Minibinder mutations against a Chloroflexota response regulator transcription factor

Target sequence (possibly one domain of the protein): MIKILLIDDEPNVIQGWRMRLALEDDLAVVGDARDLETAPLLARATQPDVILLDLMLTGRNGADLIPHLFKAAPGCRIIVVSIYDNAGNRYLAMQAGAAAFVAKQESPEMLLTTIRAVMA

Starting minibinder, 83 residues: MKKLKKELKKIKKKIKKKMKKFIKKADKNDKNAKYILIFYYIFKDLVEKAMKEENEKKLLKEIKYVKKGKDILEEMIEEEEKQ

Co-folded model of the target and the binder:
Amino acid sequence: MIKILLIDDEPNVIQGWRMRLALEDDLAVVGDARDLETAPLLARATQPDVILLDLMLTGRNGADLIPHLFKAAPGCRIIVVSIYDNAGNRYLAMQAGAAAFVAKQESPEMLLTTIRAVMA
Amino acid sequence: MKKLKKELKKIKKKIKKKMKKFIKKADKNDKNAKYILIFYYIFKDLVEKAMKEENEKKLLKEIKYVKKGKDILEEMIEEEEKQ
Repeated sequence: MIKILLIDDEPNVIQGWRMRLALEDDLAVVGDARDLETAPLLARATQPDVILLDLMLTGRNGADLIPHLFKAAPGCRIIVVSIYDNAGNRYLAMQAGAAAFVAKQESPEMLLTTIRAVMA
Repeated sequence: MKKLKKELKKIKKKIKKKMKKFIKKADKNDKNAKYILIFYYIFKDLVEKAMKEENEKKLLKEIKYVKKGKDILEEMIEEEEKQ
């Protein structure tokens, strides 16, 4: 059972992912966080295997959160998920230590494959 | 099973048409428009999973999520268009 933490400031996007991930028998959403202050606290409390991090968090670059998430859940893998895939955003996420960057206009099946691959 | 798949095709077609119209009018830099597009991509995947489903019990669960997703997406679009 792969434990997943969702980090996104839009409740509808969180609900969409909760619905989609609930259809997968090997995945469990253990929590969601909607802001920079709450996300590390919940990561510490739930110790997720994978964190799905949206870069559009609070109008700032969510990649700044990555070091704090590693501190809170040292064994986690962080997958950055963004609707806009550009070289700058991808570079910053990977430099901060993200395990992968997935563009949302790619199929969500790509995200599921990536989740399973980073846990391999 | 055939009736459920026909219902899915109707939902898929309706939402695709509505999203095409929304995208033509939307400001791509608008934060809410970006959230609508993100949700739409998740919704599309929910529909595709249900369209490929061969287990009727799983399909019934998947259709419930598709119907909920349709309602959420339509509400998101309506709220954005009121502004």

The site follows a target helix from Asn12 to Leu23, flanked by loops carrying Asp9, Glu10, Met56, Ile83, Tyr84, Lys104 and Gln105. The binder meets it with helix 2 (interface positions 31 to 49) and helix 3 (61 to 76). All structures and binding effects here are computed, not measured, and may be mistaken.

Each mutant is built on and compared with the baseline, the best design so far. Mutated residues belong to the binder, and their contact partners to the target.

Mutant 1. Asp45 to Trp replaces a helix 2 residue that forms a salt bridge with target Arg20 and touches Pro108. The mutant underperforms in silico. Trp45 reaches Trp17, Leu111 and Leu112 and hydrogen-bonds to the Pro108 backbone, but the salt bridge goes, as does one between binder Lys49 and target Glu24. The added nonpolar contact apparently cannot replace the charge pairing.

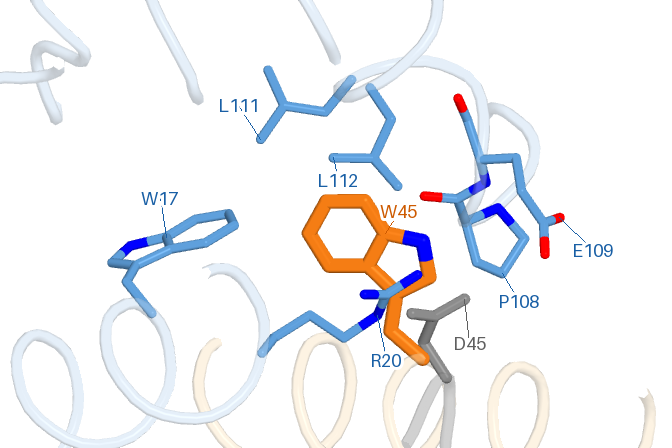
Asp45 to Trp, with the old side chain gray, the new one orange, and target residues including Trp17, Arg20 and Pro108 blue. In every panel, a dashed line is a polar contact in that particular model; some don't hold up in repeat predictions, and the text doesn't count them.

Mutant 2. Gly69 to Leu adds a side chain where helix 3 only grazes target Met19. In silico, it underperforms the baseline. Leu69 rests against Met19, but binder Phe39 loses that partner and binder Glu62 leaves target Leu23. The extra bulk may disturb how the helices sit.

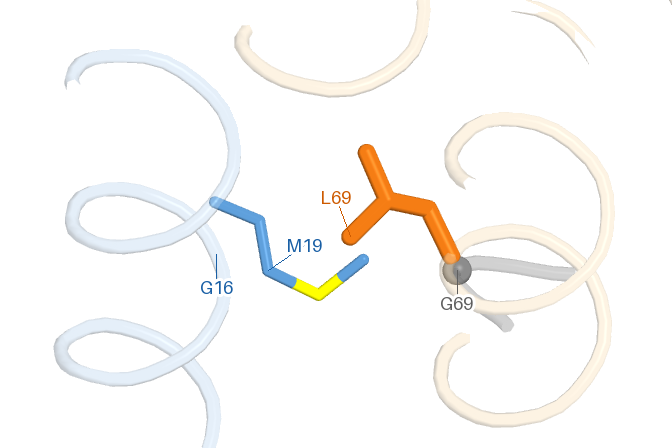
Gly69 to Leu beside target Gly16 and Met19.

Mutant 3. Lys28 to Leu changes a loop residue with no stable target contact, and Tyr35 to Phe changes one that hydrogen-bonds to target Asp9 and touches Glu10. The pair underperforms in silico. Leu28 finds no partner, while Phe35 keeps Glu10 but lacks the hydroxyl for the hydrogen bond. Either mutation could be responsible.

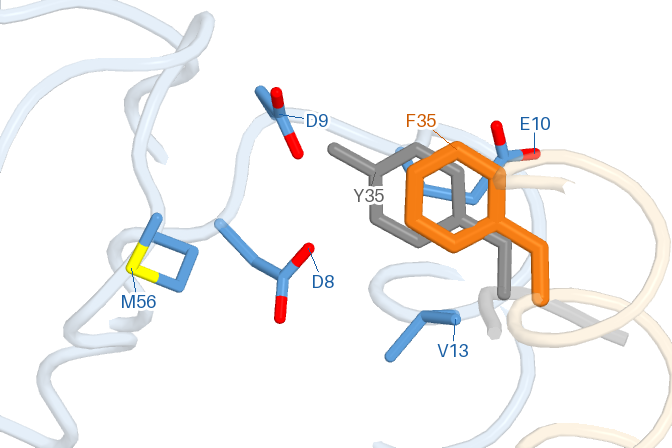
Tyr35 to Phe near target Asp9, Glu10 and Val13.

Mutant 4. Tyr35 to Ala removes the ring beside target Asp9 and Glu10, while Ile72 to Tyr enlarges a helix 3 residue touching Asn12 and Gln15. The mutant roughly matches the baseline in silico and is not kept. Ala35 retains Glu10 and Tyr72 retains Gln15. Binder Lys31 gains a salt bridge to Glu10, which may offset the lost contacts.

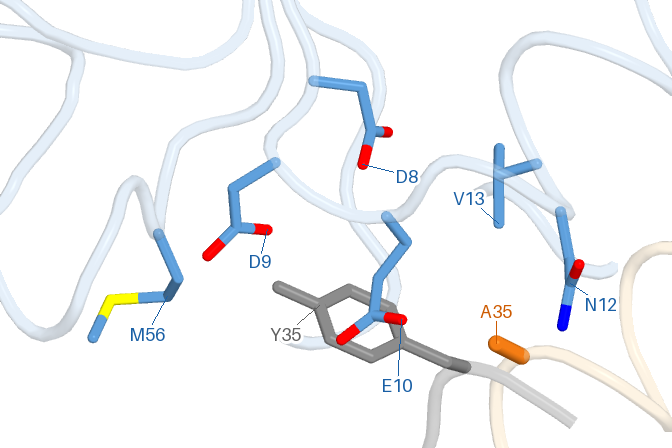
Tyr35 to Ala with target Asp9, Glu10 and Asn12.

Mutant 5. Ile42 to Phe alters the middle of helix 2, against target Gly16 and Trp17, and Met76 to Gln alters a helix 3 contact with Asn12. Together they underperform by a wide margin in silico. Phe42 adds Pro108, Gln76 loses Asn12, and binder Lys31 and Tyr35 both lose their bonds to target Asp9. The ring may wedge helix 2 out of place, though the loss at Asn12 could matter as much.

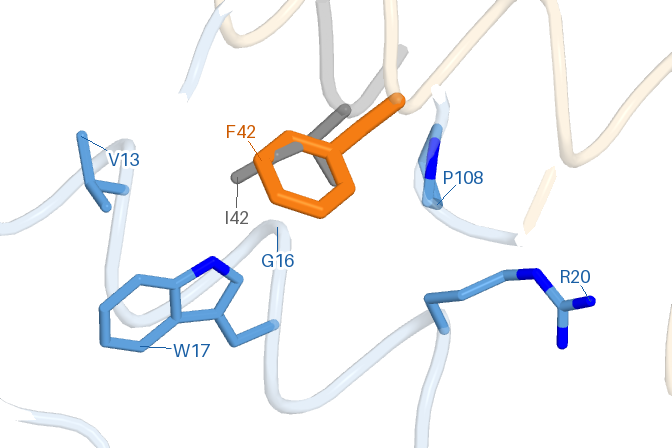
Ile42 to Phe among target Gly16, Trp17 and Pro108.

Mutant 6. Phe39 to Val shrinks a helix 2 residue lying across target Asn12, Gly16 and Met19. This mutant outperforms in silico and becomes the baseline. Val39 keeps Asn12 and trades the other partners for Val13. A small branched side chain probably lets the binder sit more comfortably against the target helix.

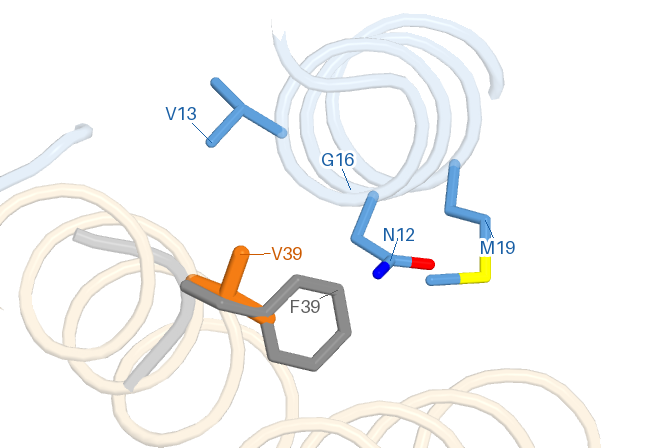
Phe39 to Val facing target Asn12, Val13, Gly16 and Met19.

Mutant 7. Lys49 to Asp reverses the charge of a residue touching target Leu23 near Arg20, and Gly69 to Met fills the space by Met19. The result underperforms in silico. Asp49 loses Leu23 and lies near the negative Glu24, while Met69 contacts Gly16 and Met19. Both charge repulsion and crowding at position 69 are plausible causes.

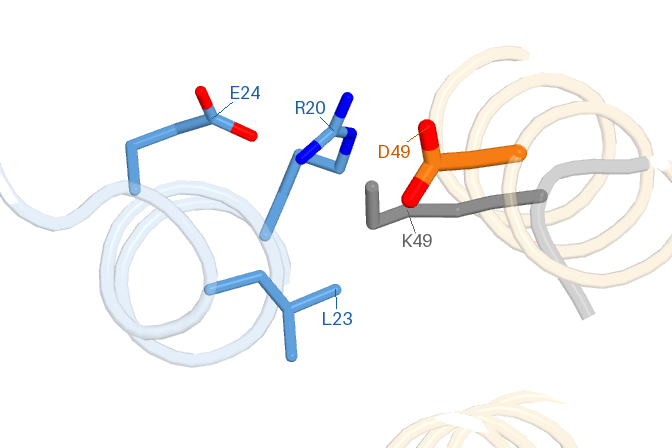
Lys49 to Asp near target Arg20, Leu23 and Glu24.

Mutant 8. Asn29 to Lys, Lys31 to Arg, Tyr41 to Lys and Leu73 to Phe come together. Lys31 pairs with target Asp9 and touches Met56, Tyr41 lies on Lys104 and Gln105, and the other two have no lasting contacts. The combination underperforms in silico. Arg31 only brushes the target, Lys41 hydrogen-bonds to the Gln105 backbone, and positions 29 and 73 remain unengaged. Binder Tyr35 also releases Asp9, so this end of helix 2 may loosen, but no single mutation can be blamed.

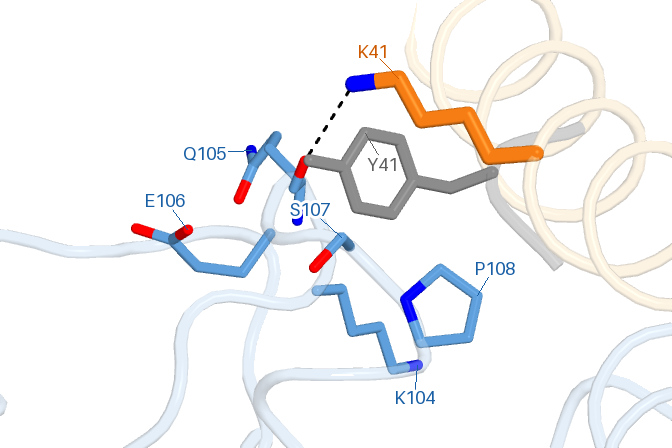
Tyr41 to Lys alongside target Lys104 through Pro108.

Mutant 9. Lys31 to Phe takes away the charge that pairs with target Asp9, next to Met56. It underperforms the baseline in silico. Phe31 makes only a glancing contact with Met56, suggesting that the ring offers little in return for the salt bridge.

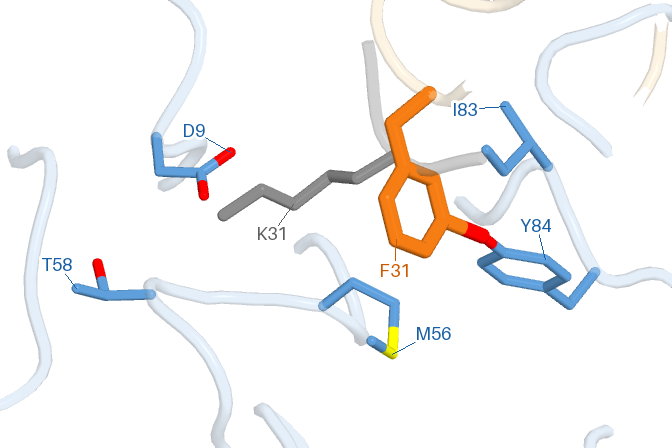
Lys31 to Phe with target Asp9, Met56 and Tyr84.

Mutant 10. Asp45 to Tyr puts an aromatic ring in place of the acid that contacts target Arg20 and Pro108. In silico, the mutant underperforms heavily. Tyr45 touches Pro108 and Glu109 but loses Arg20 altogether. As with tryptophan, the missing salt bridge is the likely cost.

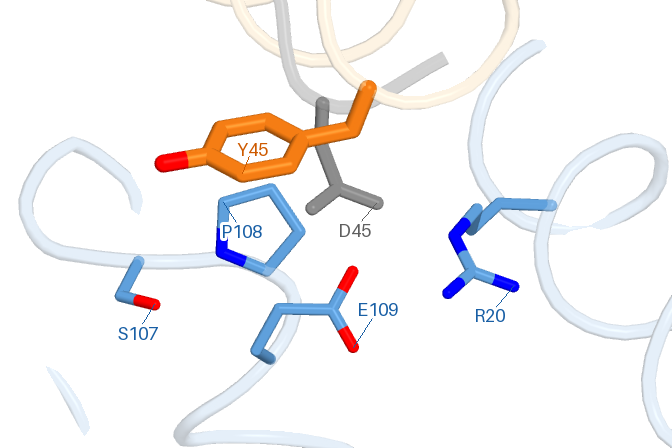
Asp45 to Tyr near target Arg20, Pro108 and Glu109.

Mutant 11. Lys34 to Met neutralizes a helix 2 residue resting on target Met56, Ile83 and Tyr84. The change underperforms in silico. Met34 keeps Ile83 and Tyr84 but loses Met56. Lysine's reach or charge may help here, though the contacts do not settle which.

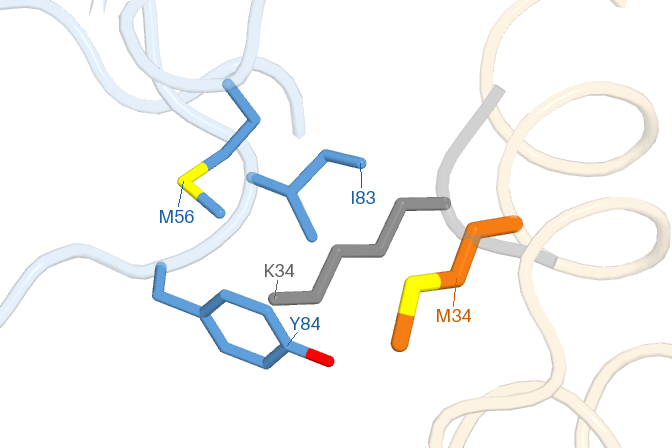
Lys34 to Met beside target Met56, Ile83 and Tyr84.

Mutant 12. Tyr35 to Gln accompanies Glu62 to Lys. In this baseline, Tyr35 hydrogen-bonds to target Asp9 and the Met56 backbone and touches Glu10 and Val13, while Glu62 touches Leu23. The pair outperforms in silico, and both mutations carry forward. Gln35 keeps Glu10 and Val13 without either hydrogen bond, and Lys62 stays on Leu23. Binder Leu46 gains target Met19, and binder Lys49 pairs with target Glu109. These shifts may explain the gain, but neither mutation is tested alone.

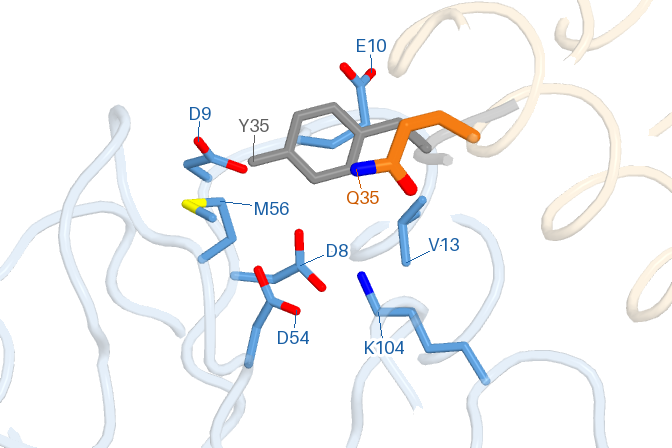
Tyr35 to Gln among target Asp9, Glu10, Val13 and Met56.

Mutant 13. Met76 to Thr shortens the helix 3 side chain lying against target Asn12. The mutant greatly underperforms in silico. Thr76 hydrogen-bonds to Asn12, but this seems a poor substitute for methionine's long nonpolar surface, a reading that also fits the earlier mutant containing Gln76.

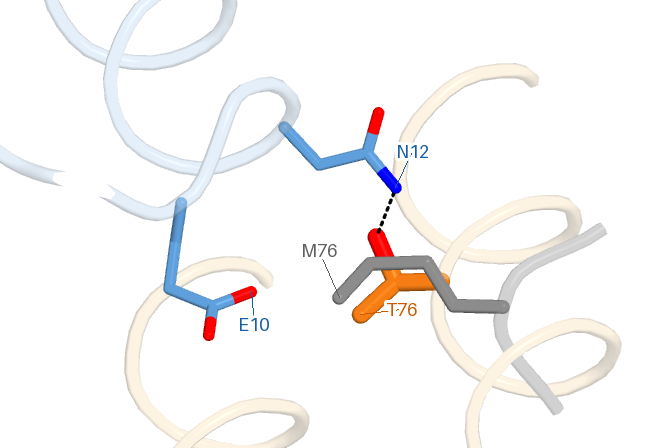
Met76 to Thr with target Glu10 and Asn12.

Mutant 14. Lys68 to Glu reverses a helix 3 charge against target Gln15 and Met19. Performance in silico is about level, so the baseline stays. Glu68 keeps both contacts and adds a hydrogen bond to Gln15. The sign of the charge appears to matter little beside these uncharged partners.

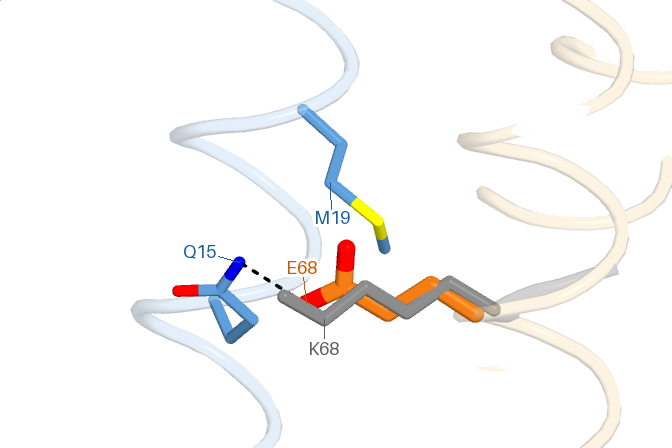
Lys68 to Glu facing target Gln15 and Met19.

Mutant 15. Tyr41 to Ile trims a helix 2 residue that now touches only target Gln105. It outperforms in silico and joins the baseline. Ile41 holds the same contact, and binder Ile38 also reaches Gln105. The compact side chain may let the helix settle against this target loop.

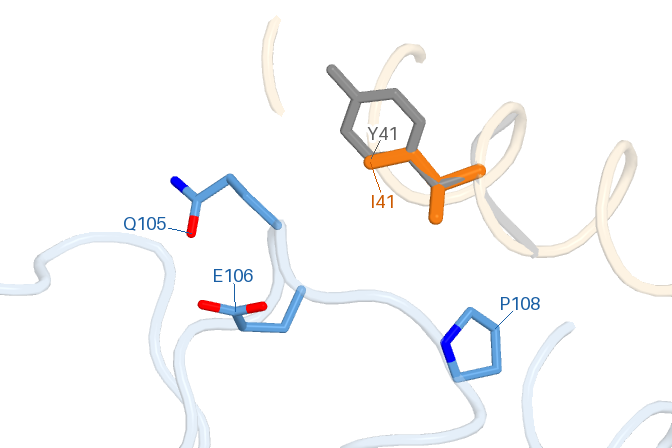
Tyr41 to Ile near target Gln105, Glu106 and Pro108.

Mutant 16. Leu46 to Lys introduces a charge where helix 2 meets target Met19, Arg20 and Leu23. This mutant underperforms severely in silico. Its placement on the target is too uncertain to assign contacts. Lysine probably suits neither the nonpolar patch nor the positive Arg20.

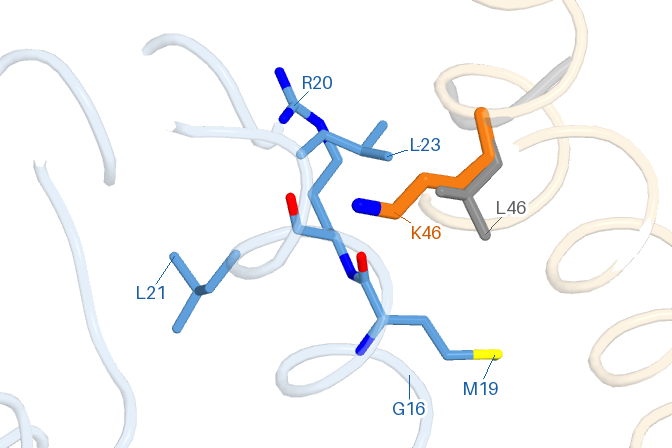
Leu46 to Lys, overlaid on the earlier design's pose, with target Met19, Arg20 and Leu23.

Mutant 17. Lys31 to Glu and Asp45 to Gln alter the salt-bridge partners of target Asp9 and Arg20. They come with Tyr65 to Trp, over Met19, Ala22 and Leu23, and Lys68 to Asp, beside Met19. The set underperforms by a large margin in silico, and no reliable model of the complex emerges. Giving up both salt bridges and placing an acid near Asp9 is a likely cause, although the effects cannot be separated.

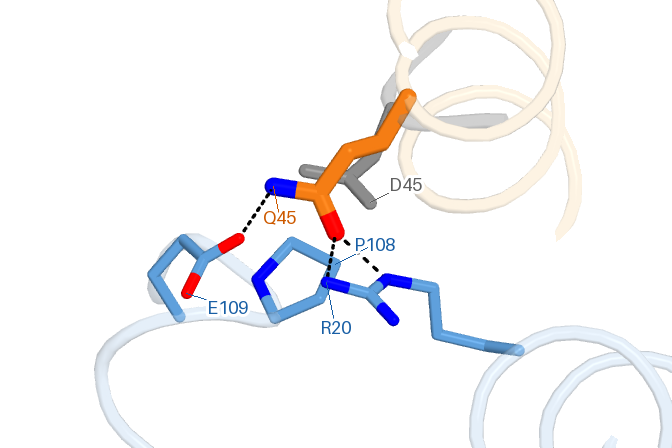
Asp45 to Gln with target Arg20, Pro108 and Glu109.

Mutant 18. Asp30 to Asn, Lys31 to Arg, Ile38 to Val and Lys49 to Gln are combined. Loop residue Asp30 has no steady partner, Lys31 pairs with target Asp9, and Ile38 touches Val13, Ile83, Lys104 and Gln105. Lys49 lies against Arg20 and Leu23 and pairs with Glu109. The mutant outperforms in silico, and all four mutations are kept. Arg31 bridges Asp9 and Asp54 and hydrogen-bonds to the Met56 backbone, Val38 retains Val13 and Lys104, and Asn30 stays unengaged. Gln49 loses Glu109 but keeps its packing without repelling Arg20. The arginine network and the relieved repulsion may both help, but Arg31 forms no such network in mutant 8, so its value seems to depend on its surroundings.

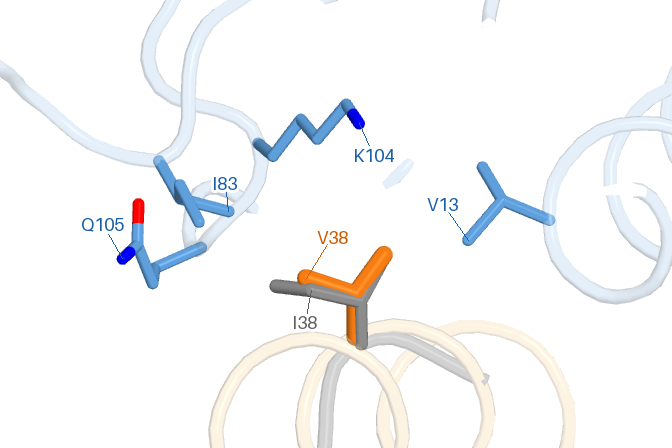
Ile38 to Val among target Val13, Ile83, Lys104 and Gln105.

Mutant 18 is the best design overall and far outperforms the start in silico. It carries Asn30, Arg31, Gln35, Val38, Val39, Ile41, Gln49 and Lys62, and its interface is predicted with confidence.

Final sequence: MKKLKKELKKIKKKIKKKMKKFIKKADKNNRNAKQILVVYIIFKDLVEQAMKEENEKKLLKKIKYVKKGKDILEEMIEEEEKQ

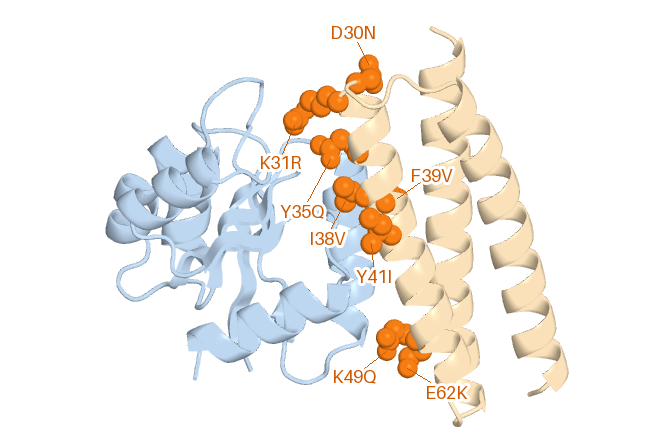
The final complex, with the target pale blue, the binder pale orange and side chains that differ from the start as orange spheres.

Against this target, the predictions favor a helix with a compact nonpolar middle held between salt bridges. Binder position 31 needs a positive side chain for target Asp9, with arginine able to reach Asp54 too, and position 45 favors aspartate opposite target Arg20. The aliphatic binder residues Val38, Val39, Ile41, Ile42 and Leu46 cover the target from Val13 to Arg20 and at Lys104 and Gln105. At binder positions 39 and 41, smaller branched residues beat aromatic rings.

Around this core, the predictions favor lysine at binder position 34 and methionine at 76, against target Ile83 and Asn12 respectively. Binder Tyr65 and Ile72 add packing along the target helix, though neither is tested alone. Position 68 accepts lysine or glutamate, and position 35 can do without its hydrogen bond to target Asp9. The modelled results argue against aromatics at 31 or 45, lysine at 46, bulk at 69 and polar replacements at 76, even where such changes create new contacts.